Designing a minibinder for Campylobacter methylated-DNA--protein-cysteine methyltransferase

The target is methylated-DNA--protein-cysteine methyltransferase from Campylobacter, possibly a single domain of it: METVYLKMPFCILEIKGDEMGICEINFVKEYRKSEFKNQNLKLCLSELEEYFKGNLKEFKTKIYIKGTKFQQDVYKALLEIPYGQICSYKDIATKIGKVKACRAVGSANAKNSIPIIIPCHRVVGKNGFGGYSGGDGTNGLEIKRFLLSLEGVDVSKFK

The starting binder: SLEEKVKELEKKVEEIDEENKEAKLMLQTALAIVKKGAVEMSKKLLKMFKKLAKEADDYLRKFYEGMIELYKQAIKERQ

Computed backbone of the complex, before any changes:
């Protein structure tokens, strides 16, 4: 497993992957120069750079999804949300056939280990933004606002 | 016009060399945000560019100052 860093406005990404694909993207405070040879990491970096330039709407990066069956169902549903569109937690619960599981969908969404590529930022609450990456801190909501703004979503209507 | 300023900065930013690759990507991302019309995020980026301009060398400072002017105009026109 190799680790690489990408520095962006408001955040630094720590990206972990191997031959099976990318398994983690973390928001970290410190950039570290790193060497890597993995082709999944090379593609991931290139696509993230194009995504942040506003040039990429769909990732071809190979990912490896971990978690329970329920979590994997949630993440597969998240992957179907198109660039620049948003859904509610209820929409996701309905899509996976578990209409009463909104709270559990929210928990699975917050535990997403591959944010940005698995677009958990495209899921919003009924009356507001909801949380991001565990639903805590101004930093997480600031990152969600940034990603949605980059995708062209009008975030002014969310608290 | 705001569109003309964006195009001018895009051309100049595209010429930034590999030595300044991180700054180039940051500037390209910021230009994408302006093009999307995101006023609230534009205010946050304006603050970031003001801080960066204070710390930058002469070469990069001109780009950050250009972004400051661009963002001031974008915020004014979209309120």
């Amino acid at each position: 497993m190799e680790t690489v860093y990408l520095k962006m406005p408001f955040c630094i990404l720590e990206i972990k992957g191997d031959e099976m694909g990318i398994c983690e993207i973390n928001f970290v405070k410190e950039y570290r120069k790193s060497e890597f040879k993995n082709q999944n990491l090379k593609l991931c970096l290139s696509e993230l750079e194009e995504y942040f330039k506003g040039n990429l709407k769909e990732f071809k990066t190979k990912i490896y999804i971990k978690g329970t069956k329920f979590q994997q169902d949630v993440y597969k549903a998240l992957l179907e949300i198109p660039y620049g569109q948003i859904c509610s937690y209820k929409d996701i619960a309905t899509k996976i056939g578990k209409v009463k599981a909104c709270r559990a969908v929210g928990s699975a969404n917050a535990k997403n280990s591959i944010p940005i590529i698995i677009p958990c930022h495209r899921v919003v609450g009924k009356n507001g933004f909801g949380g991001y990456s565990g639903g805590d801190g101004t930093n997480g909501l600031e990152i969600k606002r940034f990603l949605l703004s980059l995708e062209g979503v009008d975030v002014s209507k969310f608290k | 016009s705001l569109e003309e300023k964006v195009k001018e900065l895009e051309k100049k930013v595209e010429e930034i060399d590999e030595e300044n690759k991180e700054a180039k990507l940051m500037l390209q991302t910021a230009l994408a945000i302006v093009k999307k019309g995101a006023v609230e995020m534009s205010k946050k980026l304006l603050k970031m560019f003001k801080k960066l301009a204070k710390e930058a060398d002469d070469y990069l400072r001109k780009f950050y100052e250009g972004m400051i002017e661009l963002y001031k105009q974008a915020i004014k026109e979209r309120q």

Every structure and change in binding described here is predicted, not measured.

Problem: What does L9F/K21H do to the starting binder?

Solution: Predicted affinity increases greatly, and both mutations are kept. On helix 2, K21 only grazes target E49, whereas H21 hydrogen bonds to it. Binder A32 also gains contact with target K53. Position 9, on helix 1, has no lasting target contact either way, so histidine is the more obvious explanation, though it is not tested alone.

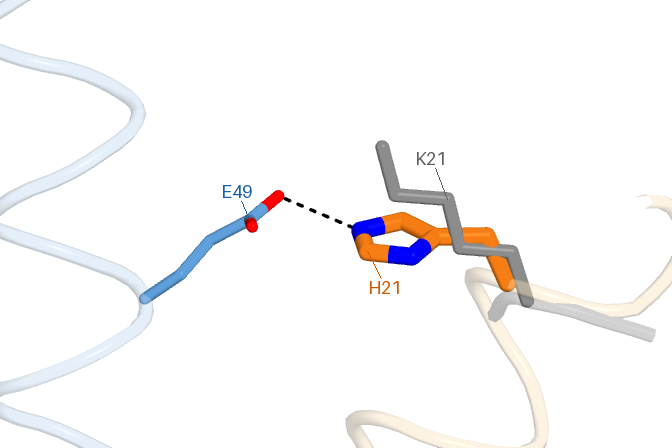
K21H beside target E49, with the old side chain gray, the new one orange and target residues blue. In every panel, a dashed line is a polar contact in that particular model; the discussion ignores those that don't recur across predictions.

Problem: How does T29M/K36L compare with the best design so far?

Solution: It scores far below, and is dropped. Binder T29 nestles against target M8, P9, F52 and F146 and hydrogen bonds to the F52 backbone, while binder K36 rests on target L150 and G152. The variant cannot be placed reliably. Methionine lacks the hydroxyl and may be too long for this site.

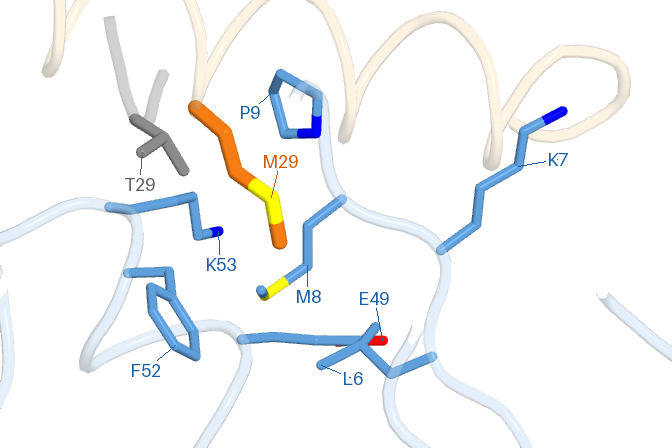
T29M with target M8, P9 and F52.

Problem: What happens with T29E/K44N?

Solution: The design is far less likely to bind, by the model, and is set aside. Its position on the target is uncertain. Plausible costs are a charge in greasy surroundings at 29 and the loss of the salt bridge from K44, on helix 3, to target E142.

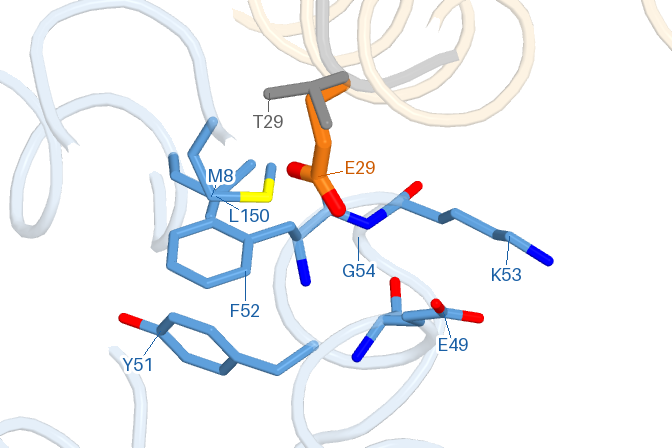
T29E overlaid on the earlier design's pose, with target E49, F52 and K53.

Problem: How does Q28D/T29S fare?

Solution: It is expected to be a stronger binder, and becomes the best design so far. D28 lies against target K53, as glutamine does. S29 keeps the hydrogen bond to the target F52 backbone but no longer touches target M8 or F146. That bond may matter more than threonine's extra packing, though either mutation could supply the gain.

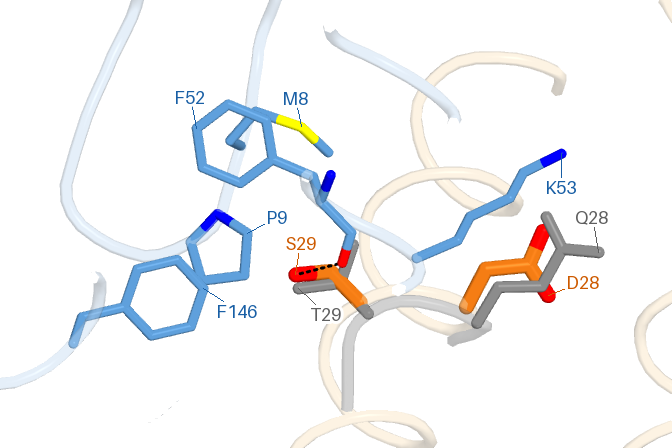
Q28D/T29S with target P9, F52 and K53.

Problem: What is the effect of A38R/M48E?

Solution: Predicted affinity decreases sharply, so neither stays. R38, in a binder loop, only brushes target S149 and G152 to D154. On helix 3, M48 covers target P9 and F10, but E48 reaches only F10. A carboxylate probably suits this hydrophobic patch poorly.

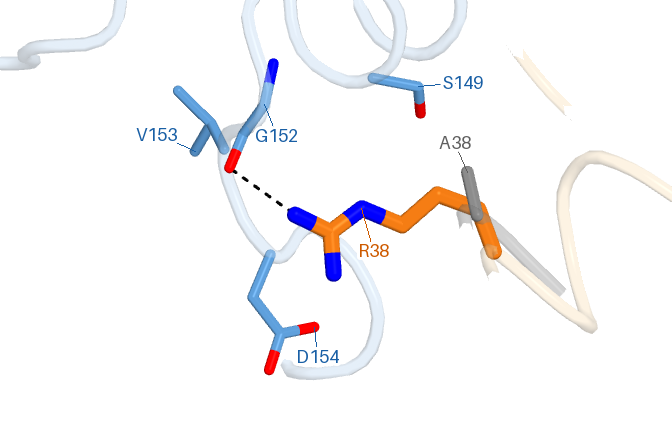
A38R with target S149, G152, V153 and D154.

Problem: Where does L25K/S29D land?

Solution: It scores far below the best design so far, with no dependable placement on the target. Binder L25 normally leans on target M8 and E49, and lysine may be too polar to replace it. Charged aspartate also cannot donate serine's hydrogen bond to the target F52 backbone.

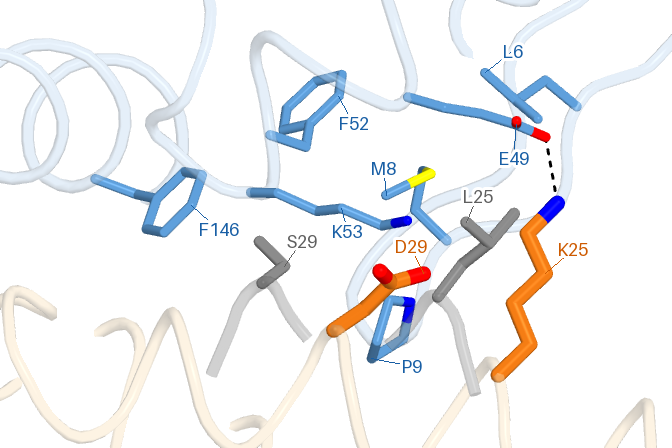
L25K/S29D with target M8, P9, E49 and F52.

Problem: What comes of D28Q/Y71F?

Solution: Predicted affinity increases, and both mutations carry forward. The restored Q28 still lies against target K53, while position 71, on helix 4, has no stable target contact before or after. Binder M26 gains target M8, and like-charge encounters disappear between binder K24 and target K53 and between binder K44 and target R145. Reduced repulsion may help. The result also suggests that aspartate is not essential to the earlier gain.

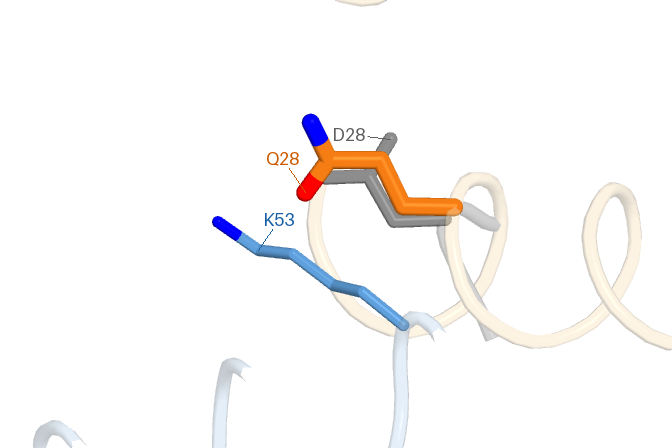
D28Q with target K53.

Problem: How does the design respond to E22V/M26I?

Solution: It is expected to be a much weaker binder, and the pair is discarded. On helix 2, E22 touches and hydrogen bonds to target Y31, while M26 lies across target M8 and P9. The variant has no trustworthy bound structure, but valine cannot form that bond, and two beta-branched residues may strain the helix.

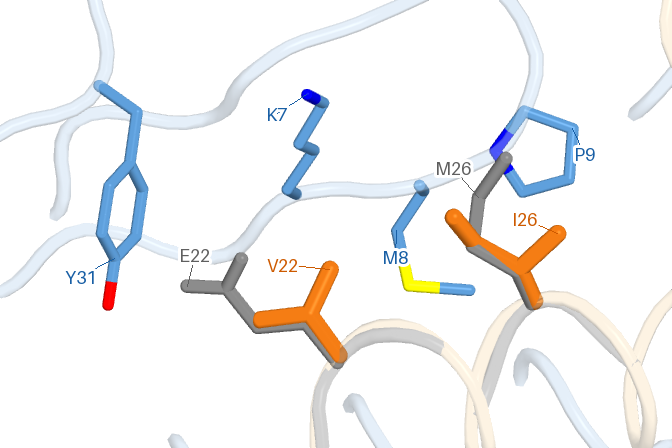
E22V/M26I overlaid on the earlier design's pose, with target K7, M8, P9 and Y31.

Problem: What about K36W/M48Q?

Solution: By the model, this design is much less likely to bind, and it is not kept. No clear binding arrangement emerges. Tryptophan may be too bulky where K36 meets target L150, or glutamine too polar where M48 covers target P9 and F10.

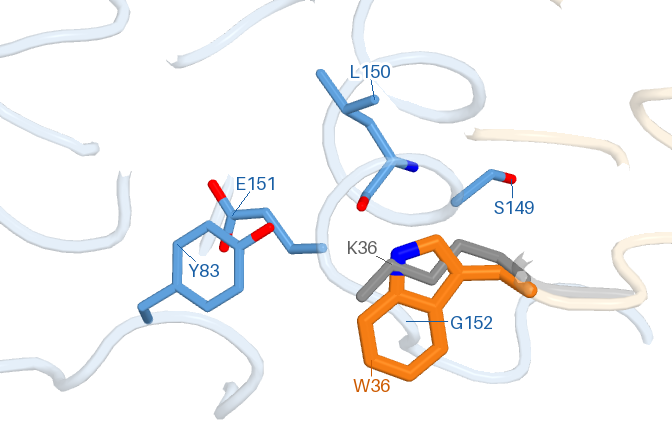
K36W with target Y83, S149, L150 and G152.

Problem: What does M41N/M48I change?

Solution: Predicted affinity decreases, so both methionines stay. On helix 3, M41 spans target F10, R145, F146 and S149. N41 hydrogen bonds to S149 but leaves F10. Binder I48 merely skims target P9, and both it and binder L45 lose target F10. The new bond seemingly cannot make up for uncovering that aromatic ring.

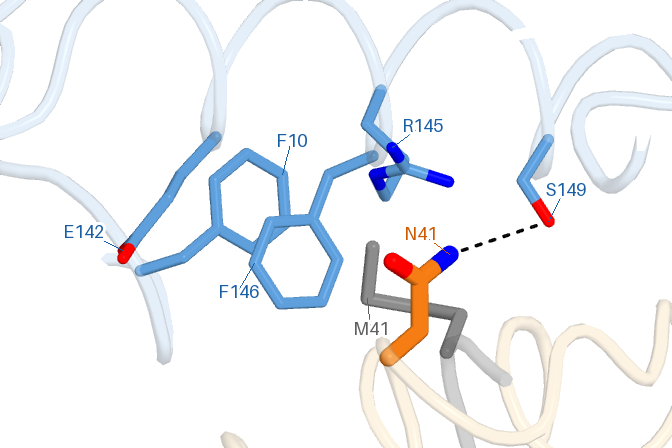
M41N with target F10, R145, F146 and S149.

Problem: How does a trial of E22R/I33L turn out?

Solution: It scores far below the best design so far. R22 gives up the hydrogen bond and packing with target Y31 and hardly reaches target K7. On helix 2, L33 meets target F146, S149 and L150 just as isoleucine does, although binder M41 loses S149. Losing Y31 is the most visible cost, but leucine's shape could matter too.

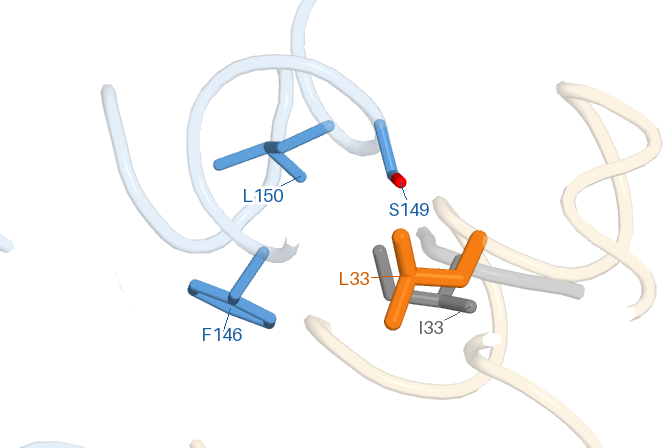
I33L with target F146, S149 and L150.

Problem: Which way does L25F/L45M move the prediction?

Solution: The design is expected to be a weaker binder, and is passed over. Both side chains reach further, F25 adding target F52 and M45, on helix 3, adding target F146. However, binder E22 loses its hold on target Y31. Extra packing here may shift the binder enough to break a useful contact elsewhere.

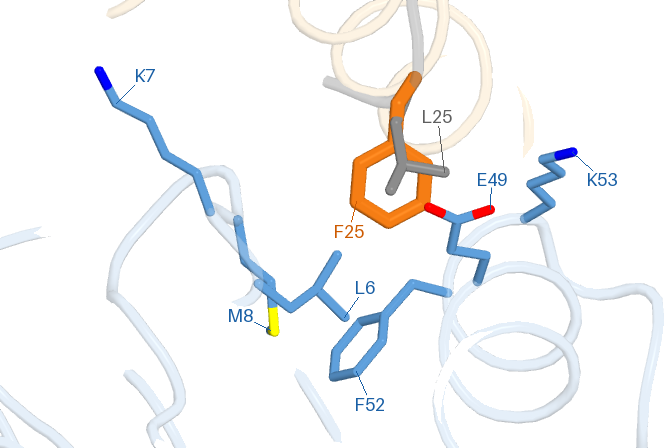
L25F with target M8, E49, F52 and K53.

Problem: What follows from E22I/S29A?

Solution: Predicted affinity decreases, and the best design so far stands. I22 sits against target K7 and Y31, and A29 still touches target P9, but the hydrogen bonds to target Y31 and the F52 backbone are gone. Nonpolar contact appears to be an incomplete substitute for one or both.

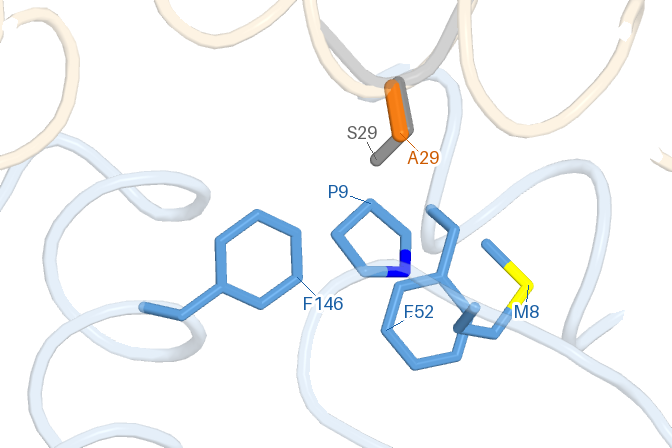
S29A with target M8, P9, F52 and F146.

Problem: What is the result of L25V/I33W?

Solution: The design is far less likely to bind, by the model, and neither mutation is kept. The shorter V25 holds target M8 and E49 but lets go of K53, while W33 meets the same target residues as isoleucine. Binder Q28 and K36 gain hydrogen bonds to target K53 and the L150 backbone, respectively, yet binder M41 loses target S149 and binder M48 loses target F10. Tryptophan's bulk may nudge helix 3 away from the target.

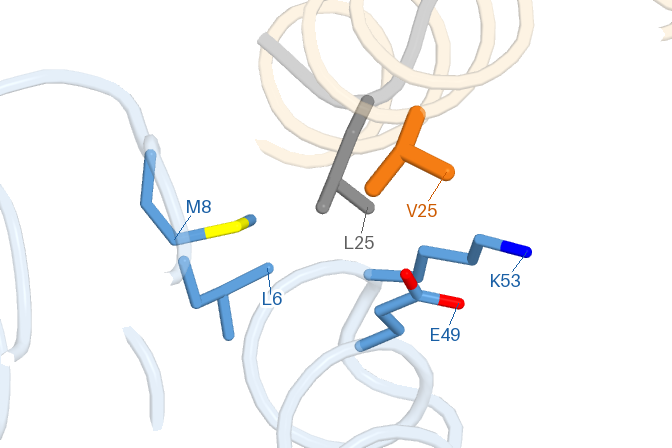
L25V with target L6, M8, E49 and K53.

Problem: How does H21Y/S29T compare?

Solution: It scores below the best design so far. Y21 keeps the hydrogen bond to target E49 and adds packing there. T29 keeps its backbone bond and adds packing with target F52 and F146, while binder M26 loses target M8. These contacts do not clearly explain the decline, though it fits a preference for serine at 29.

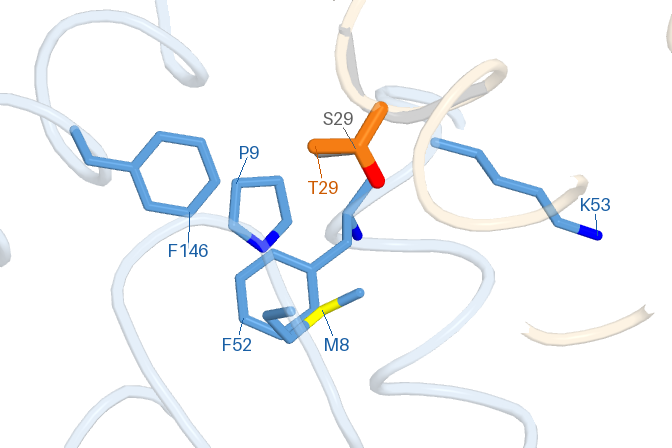
S29T with target M8, P9, F52 and F146.

Problem: What does A38L/L45V do?

Solution: Predicted affinity decreases steeply, and the mutations are dropped. L38 settles against target F146 and S149, while the shorter V45 keeps target P9 but loses F10. Binder L25 leaves target M8, binder I33 leaves target S149, and binder S29 loses its bond to target F52. Such scattered losses suggest that the binder sits differently.

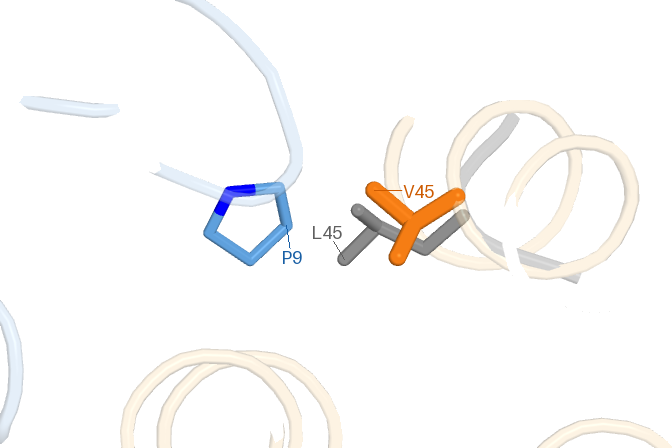
L45V with target P9, the old binder overlaid on the new pose.

The best design overall carries L9F/K21H/T29S/Y71F, has a confidently modelled interface, and is expected to be a far stronger binder than the start: SLEEKVKEFEKKVEEIDEENHEAKLMLQSALAIVKKGAVEMSKKLLKMFKKLAKEADDYLRKFYEGMIELFKQAIKERQ

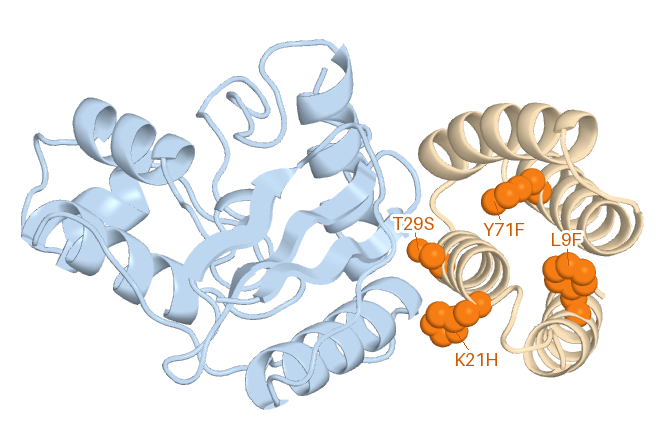
The final complex, with the target pale blue, the binder pale orange and side chains that differ from the start as orange spheres.

For this target, the predictions favor a hydrophobic face built from binder helices 2 and 3. Binder L25, M26, L45 and M48 cover the target's M8, P9 and F10 stretch, binder I33 meets target F146, S149 and L150, and binder M41 bridges the two patches. At the edges, the long polar side chains of binder Q28, K36 and K44 rest on target K53, L150 and E142, respectively.

They also favor well-placed hydrogen bonds: histidine at binder position 21 for target E49, glutamate at 22 for target Y31, and a small hydroxyl side chain at 29, preferably serine, for the target F52 backbone.

Because the mutations come in pairs, each single-position preference is an inference. With that limit, the predictions argue against long or charged residues at 29, replacing E22 or M48, uncovering target F10, and adding bulk at the expense of existing hydrogen bonds.